Mutating a minibinder against the kinase RsbW

The binder covers a surface of RsbW where the exposed edge of a β-sheet runs beside a helix. The edge offers backbone hydrogen bonds to a partner strand, while hydrophobic side chains lie between sheet and helix, bordered by polar and charged ones. The target is this serine-protein kinase from Aneurinibacillus, possibly just one domain of it, and the binder has 93 residues. Every structure and binding outcome here comes from a computer prediction, and none from an experiment.

Target sequence: MNHTDVRKYTITKKLDICQVLDITGEVARSAGFTSKESLLLCLAAEEACTNAYEYITQNGQENFHMYWMIFPDRLVMEVTEPGDCFSITLRQETNDQSRGRGIQLILNIMDEVRLNFTKSSLSVVMEKRKVGIPI

Starting binder: VAKKKKKRRRLIITAGPENMTPEIVEREAKRLGVNAKDLDVENPDDVKLLMVSQAFDQMPLVESVDPQVIPTEDPDVLRVEADVIFLIPDLNQ

Predicted structure:
Amino acid sequence: MNHTDVRKYTITKKLDICQVLDITGEVARSAGFTSKESLLLCLAAEEACTNAYEYITQNGQENFHMYWMIFPDRLVMEVTEPGDCFSITLRQETNDQSRGRGIQLILNIMDEVRLNFTKSSLSVVMEKRKVGIPI
Amino acid sequence: VAKKKKKRRRLIITAGPENMTPEIVEREAKRLGVNAKDLDVENPDDVKLLMVSQAFDQMPLVESVDPQVIPTEDPDVLRVEADVIFLIPDLNQ
């Protein structure tokens, strides 16, 4: 029998990203990831949330949402923000911003990344599989 | 840099023509060294070029493997799927 635990958190202020890190660590440990894996999952979540926070701040949006979905064989994290373009994946031509590594960092940590652009939103879905789960 | 072991990641991008604004087309044309007027957002080959260029050229530490544009049930929405291989070691080691 497969179970899905879903947790949602709304980010309005930059300090709310600290809460995202706490929740991600708790969820990752509860899902059975190692301490190293849990730290890396926190880094991926932080990077995705930081990108979303910068976007909403630059575009006058009020908030965005983070989801954690625990499956028996994997963890799925999703960041959903108002948006209508590839701004989260933009490379700055100067590359002098410290955030030029965003999607690469997330892809290095996660097994799959989905970027879903709609007319009014961007969803970043990050999946990390658990290795060797006994049945 | 010598590659020891390549681990594949999967990147999936789903976007519609509203995500191919004139600003985005102009920016990507400049980066590709072509005239933006030569890119047609109704041409699937040009859309594939734009989506792959945006996604992978911003990731200098990776190689894409056989990116594919896949039509969706919504004819205005296209999906790009690719495996991604890092040129550096896996952070999860």

In the starting model, the binder's first strand pairs with the target's edge from Asp111 to Phe117, and binder loops reach the helix around target Gln104 and Asn108. Each design is compared with the working design, the best so far. Mutated residues are always the binder's.

Design 1 makes Pro89→Glu, at a loop residue that only grazes target Asn108. The score is essentially unchanged. Glutamate grazes the same residue, suggesting a peripheral position. The model also loses the salt bridge from binder Lys7 to target Asp111 and the backbone hydrogen bond from binder Leu61 to target Gln104, with no evident net cost.

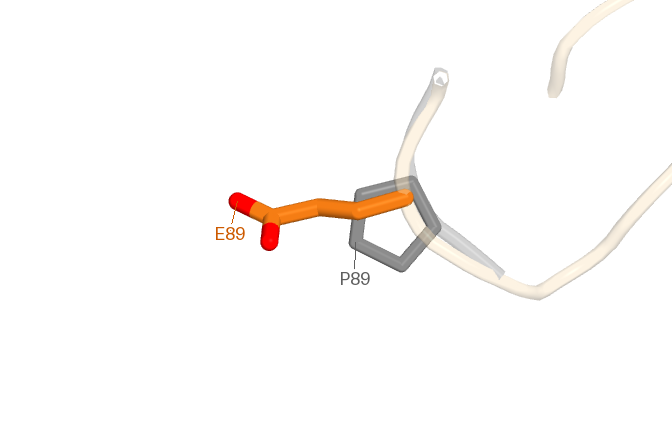
Pro89→Glu, with no target residue near enough to draw; close-ups show the old side chain in gray, the new in orange and target residues in blue. Each close-up shows one of several predicted models, with close polar atoms joined by dashes; the discussion ignores those that don't recur across predictions.

Design 2 introduces Arg9→Trp in the first strand. The arginine hydrogen-bonds to the backbone of target Leu107, Asn108 and Met110 and rests against Leu107 and Asp111. This mutation is expected to hurt badly, and the binder can no longer be placed reliably. Backbone carbonyls at the end of a helix suit a flexible, positive hydrogen-bond donor, a role that a rigid indole probably cannot fill.

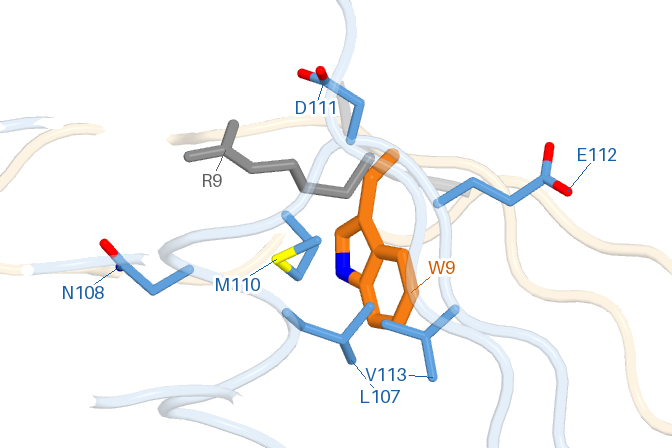
Arg9→Trp overlaid on the earlier pose, with target Leu107, Asn108 and Met110 to Val113.

Design 3 combines Arg9→Lys, Ile12→Arg and Pro60→Glu. Arg9 makes the bonds just described, Ile12 pairs through its backbone with target Val113 and Leu115 while lying against Arg114, and the loop residue Pro60 contacts target Gln104. The combination is far inferior by the score. With three changes and no dependable pose, the cause cannot be assigned from this design alone.

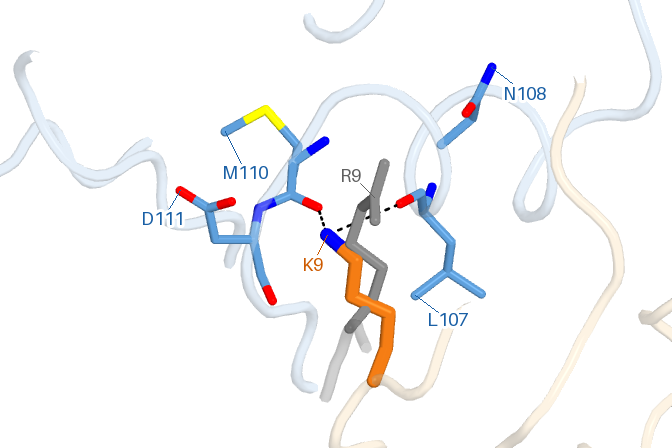
Arg9→Lys beside target Leu107, Asn108, Met110 and Asp111.

Design 4 carries Lys30→Arg in the first helix, where lysine has no consistent contact with the target. It is expected neither to help nor to hurt. Arginine finds no lasting partner either, so exchanging these positive residues probably leaves the interface alone.

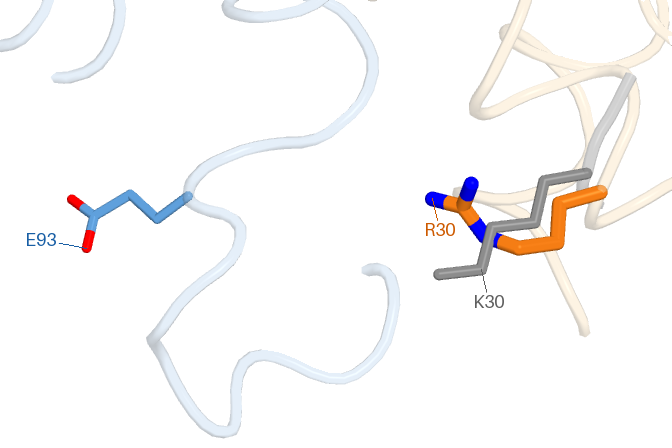
Lys30→Arg with target Glu93.

In the same helix, design 5 makes Arg27→Val, replacing a side chain that brushes target Leu90. The two designs come out about level. Valine brushes target Arg91 instead, and such marginal contacts seem to matter little.

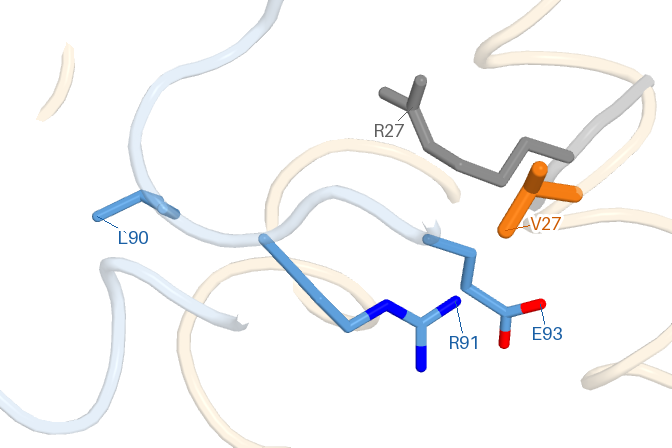
Arg27→Val near target Leu90, Arg91 and Glu93.

Design 6 tests Leu11→Phe in the first strand, where leucine nestles among target Leu107, Val113 and Leu115. The score hardly moves. Phenylalanine meets the same residues, so this hydrophobic patch appears to accept a larger side chain without rewarding it.

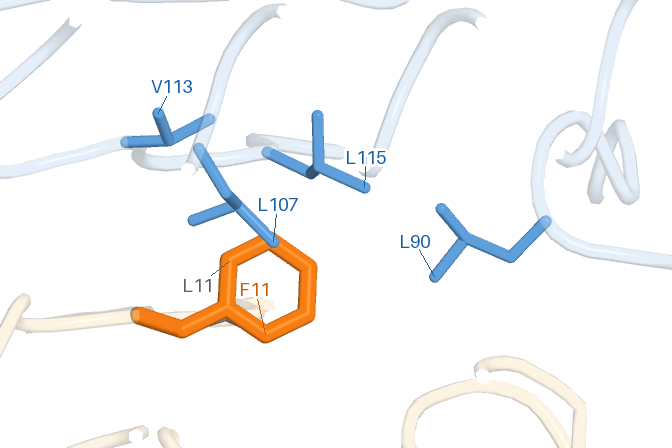
Leu11→Phe among target Leu90, Leu107, Val113 and Leu115.

Design 7 brings together Arg10→Trp, Thr14→Ile and Pro89→Gly. Arg10 pairs with the backbone of target Asp111 and Val113 and lies against Glu112, Thr14 pairs with target Leu115 and Phe117, and Pro89 skims target Asn108. Together they are expected to hurt severely, and the predicted placement becomes uncertain. Losing a positive charge beside Glu112 is one possible cause, but no mutation is isolated.

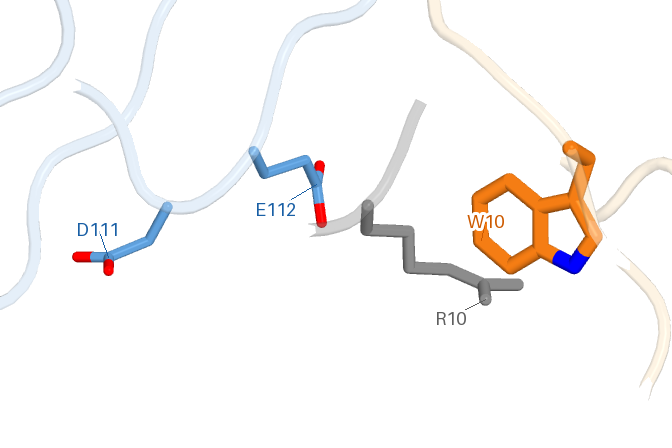
Arg10→Trp overlaid on the earlier pose, with target Asp111 and Glu112.

Design 8 has Ala15→Lys at the end of the first strand, where alanine sits against target Phe86 and Phe117. By the score it is much inferior, and no trustworthy complex emerges. A long, charged side chain probably fits poorly where a methyl group meets two aromatic rings.

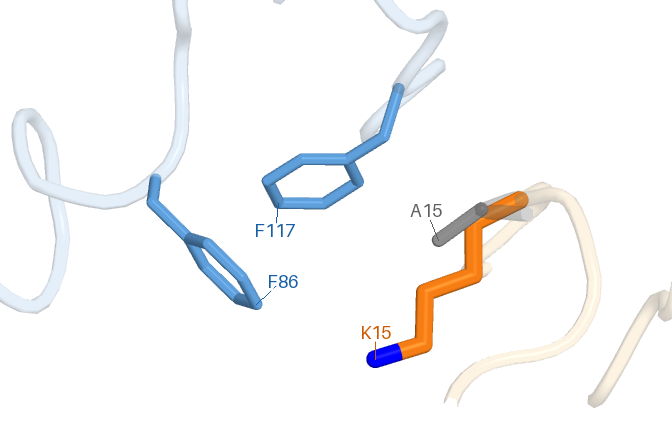
Ala15→Lys next to target Phe86 and Phe117.

Design 9 makes Leu61→Ile in a loop whose backbone at this position hydrogen-bonds to target Gln104. Predicted binding suffers greatly, and the model cannot settle on a pose. The contacts do not explain so large an effect, although isoleucine branches close to the backbone and might distort the loop.

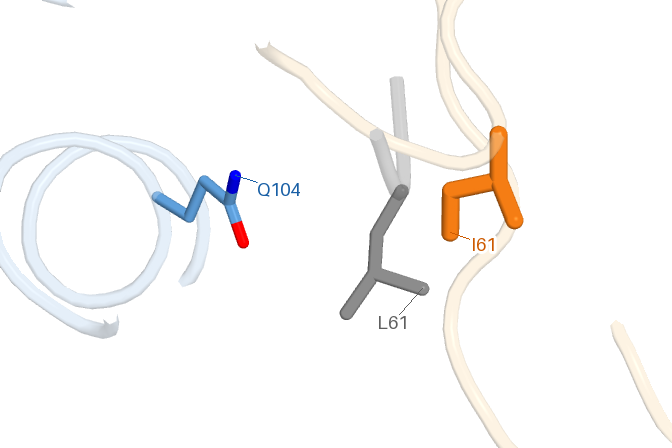
Leu61→Ile with target Gln104.

Design 10 joins Ile13→Val, Lys30→Arg and Pro60→Gln. Ile13 lies against target Leu115 and Phe117, Lys30 has no regular partner, and Pro60 meets target Gln104. The result is far inferior by the score, with the binder's position in doubt. Since Lys30→Arg is neutral alone, suspicion falls on reduced hydrophobic contact at position 13, the lost proline, or both.

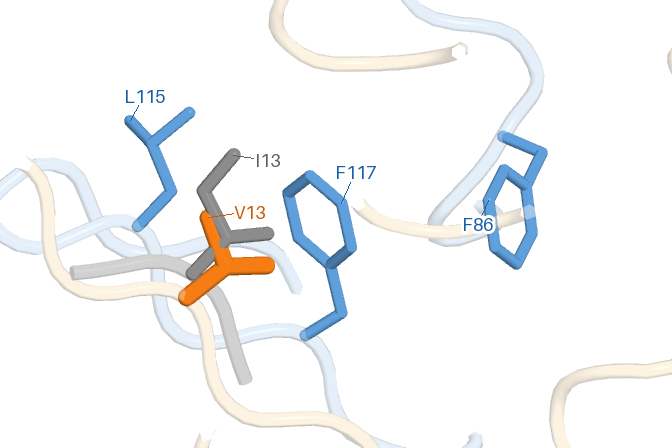
Ile13→Val with target Phe86, Leu115 and Phe117.

Design 11 makes only Pro60→Ile, again at the contact with target Gln104. It is expected to hurt, and its pose is unreliable. Proline restricts the backbone, so it may hold this loop in shape, which would fit the poor showing of the glutamate and glutamine combinations too.

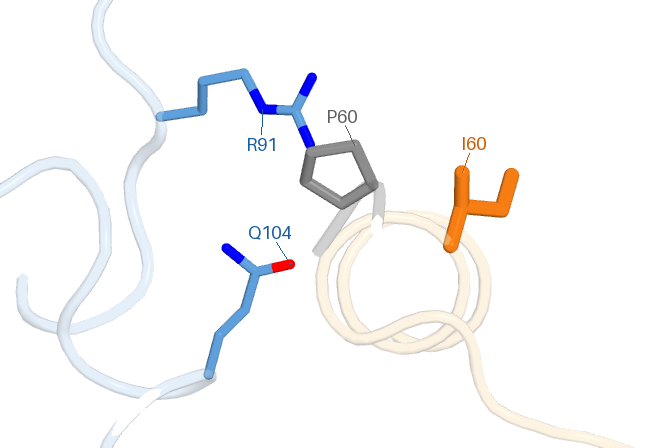
Pro60→Ile overlaid on the earlier pose, near target Arg91 and Gln104.

Design 12 introduces Ile12→Lys, at the strand position that pairs with target Val113 and Leu115 and leans on Arg114. It proves far inferior by the score and yields no convincing placement. Lysine probably brings like charge near Arg114 while giving up a side chain well suited to a β-strand. Arginine in design 3 may have the same problem.

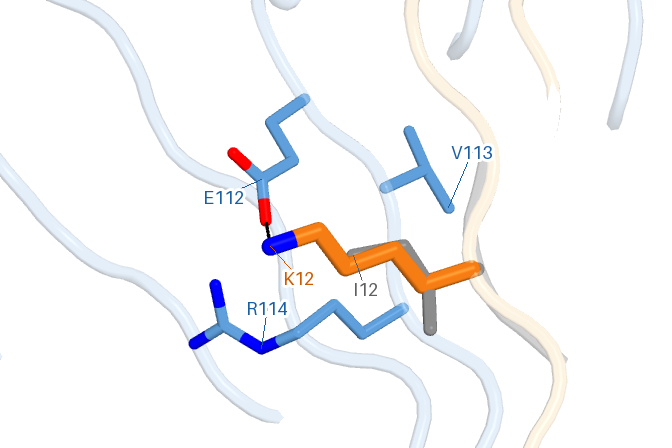
Ile12→Lys across from target Glu112, Val113 and Arg114.

Design 13 tries Arg9→Lys alone, replacing the arginine that bonds to the backbone of target Leu107, Asn108 and Met110. It is superior by the score and becomes the working design. Lysine keeps the bonds to Asn108 and Met110 and lies along Leu107 and Asn108. Its compact charged tip may suit the helix end better, even with one backbone partner fewer. The trouble in design 3 therefore probably comes from its other mutations.

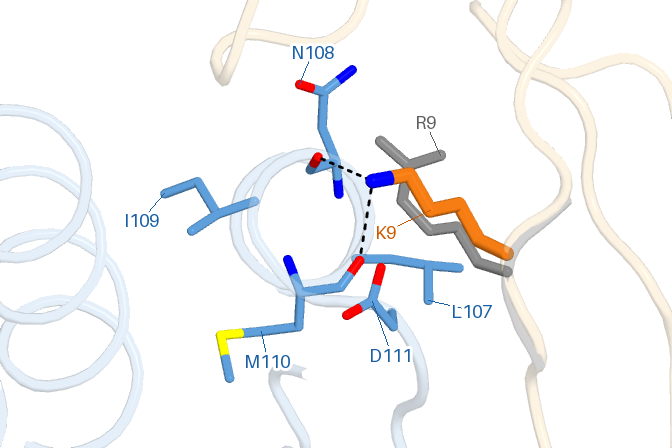
Arg9→Lys with target Leu107 to Asp111.

With Lys9 in place, design 14 adds Ile12→Arg, Pro60→Glu and Leu61→Asp. In the working design, strand-paired Ile12 touches target Glu112 and Arg114, Pro60 just reaches target Gln104, and Leu61 both rests on Gln104 and bonds to it through the backbone. These mutations are expected to hurt a great deal, leaving no credible pose. That agrees with the earlier losses at positions 12 and 60, though the contributions cannot be separated.

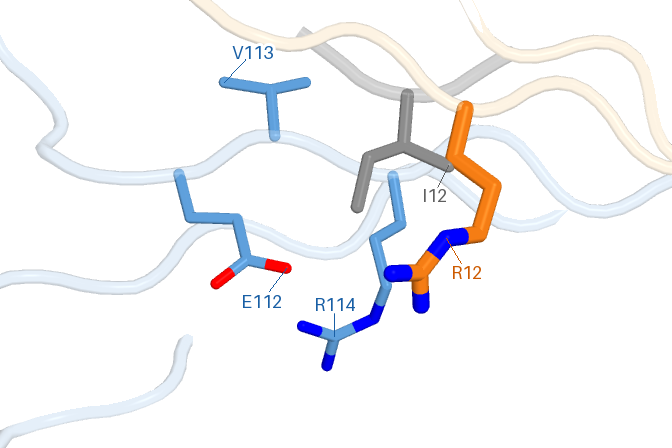
Ile12→Arg opposite target Glu112, Val113 and Arg114.

Design 15 makes Met20→Leu, at a loop residue with no persistent target contact in the working design. The score is about the same. Leucine also stays clear of the target, and small shifts elsewhere, including a new contact between binder Glu18 and target Phe86, bring no net gain.

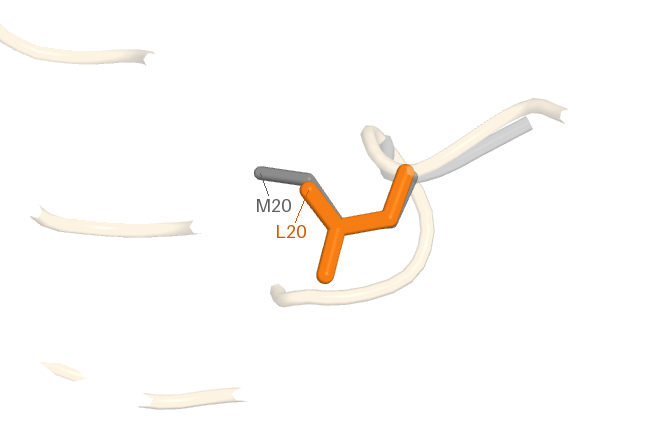
Met20→Leu, with the old binder overlaid on the new pose and no target residue near enough to draw.

Design 16 carries Gln58→Met. This loop glutamine lightly touches target Thr89, Gln92, Gly100, Arg101 and Gln104. No real change in binding is expected. Methionine settles against target Arg99, apparently an even trade for those glancing contacts, and the working design keeps glutamine.

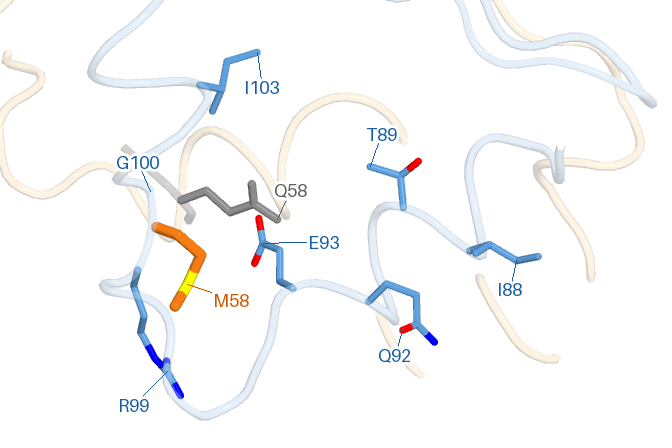
Gln58→Met near target residues including Thr89, Gln92, Arg99 and Gly100.

Design 17 groups Ile12→Val, Gln58→Met and Phe86→Tyr. Ile12 lies against target Glu112 and Arg114, Gln58 makes its light contacts, and the binder's own Phe86, in its fourth strand, presses on target Gln104, Leu107 and Asn108. The design is greatly inferior by the score, and its docking is uncertain. Methionine is tolerated alone, so the likelier causes are the smaller side chain at position 12 or the added hydroxyl at position 86.

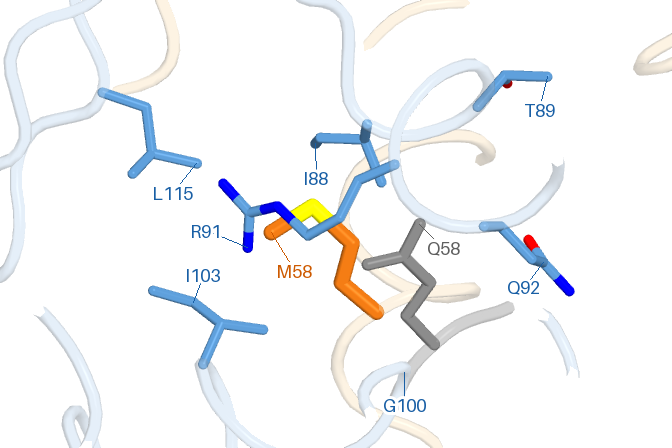
Gln58→Met overlaid on the earlier pose, near target residues including Thr89, Gln92, Gly100 and Ile103.

Design 18 makes three loop mutations, Asn19→Ser, Leu61→Tyr and Asp90→Ile. Asn19 grazes target Phe117 and Thr118, Leu61 holds target Gln104, and Asp90 grazes target Asn108. The set is expected to hurt. Ser19 has no stable contact, Tyr61 keeps both interactions with Gln104, and Ile90 now touches Gln104 too. Binder Gly16 gains backbone pairing with target Phe117, but binder Leu91 loses its bond to target Asn108, and both it and binder Asn92 leave target Leu40. That loosened tail may explain the loss.

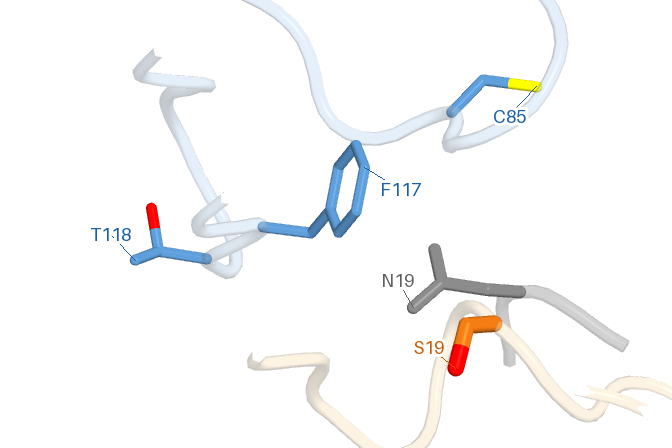
Asn19→Ser with target Cys85, Phe117 and Thr118.

Design 19 combines Thr14→Asn, Asn19→Trp and Leu61→Ser. Thr14 pairs with the backbone of target Leu115 and Phe117, Asn19 skims target Phe117 and Thr118, and Leu61 contacts and bonds to target Gln104. The score rates it superior, making it the working design. Asn14 preserves the pairing and adds a hydrogen bond to target Asn116, Trp19 lies against Phe117, and Ser61 keeps the backbone bond to Gln104. Binder Gly16 extends the pairing and binder Val77 reaches target Thr118, while a few contacts fade, including binder Ala15 with Phe117. A better-secured strand end is a plausible reason, but no single mutation can take the credit.

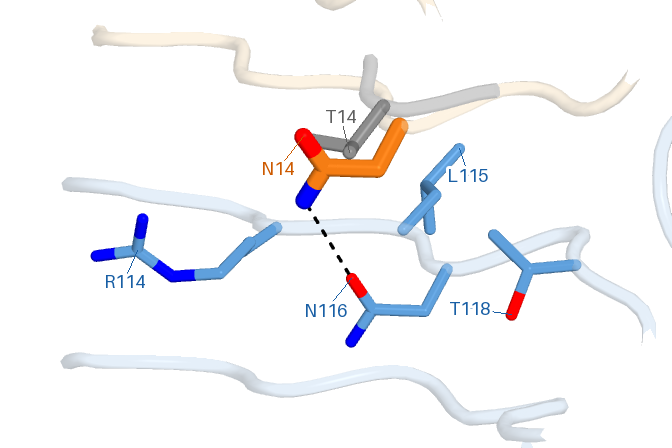
Thr14→Asn with target Arg114, Leu115, Asn116 and Thr118.

Design 19 is the best overall, carrying Arg9→Lys, Thr14→Asn, Asn19→Trp and Leu61→Ser. It is far superior to the starting binder by the score, and its interface is predicted with confidence.

Final binder: VAKKKKKRKRLIINAGPEWMTPEIVEREAKRLGVNAKDLDVENPDDVKLLMVSQAFDQMPSVESVDPQVIPTEDPDVLRVEADVIFLIPDLNQ

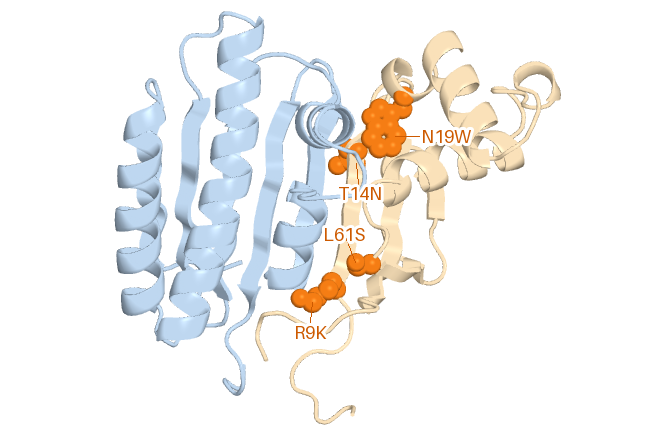
The whole final complex, with the target in pale blue, the binder in pale orange and side chains that differ from the start as orange spheres.

For this target, the predictions favor a binder strand, residues 10 to 16, paired with the sheet edge from Asp111 to Phe117. At binder position 9 they favor a flexible, positive donor for the backbone of target Asn108 and Met110, with lysine ahead of arginine. Leucine or phenylalanine at 11 and isoleucine at 13 cover the hydrophobic patch, while isoleucine at 12 lies against target Arg114. Polar Asn14 and aromatic Trp19 suit target Asn116 and Phe117, though they are supported only as a set with Ser61.

Along the target's helix, the best model uses binder Met59 and Phe86 for nonpolar contact, a backbone bond from position 61 to target Gln104, and binder Leu91 and Asn92 to hold target Asn108 and Ile109. The predictions argue against tryptophan at binder position 9, positive charge at 12, lysine at 15, isoleucine at 61 and replacing Pro60. The single substitutions tried at binder positions 20, 27, 30, 58 and 89 make little predicted difference.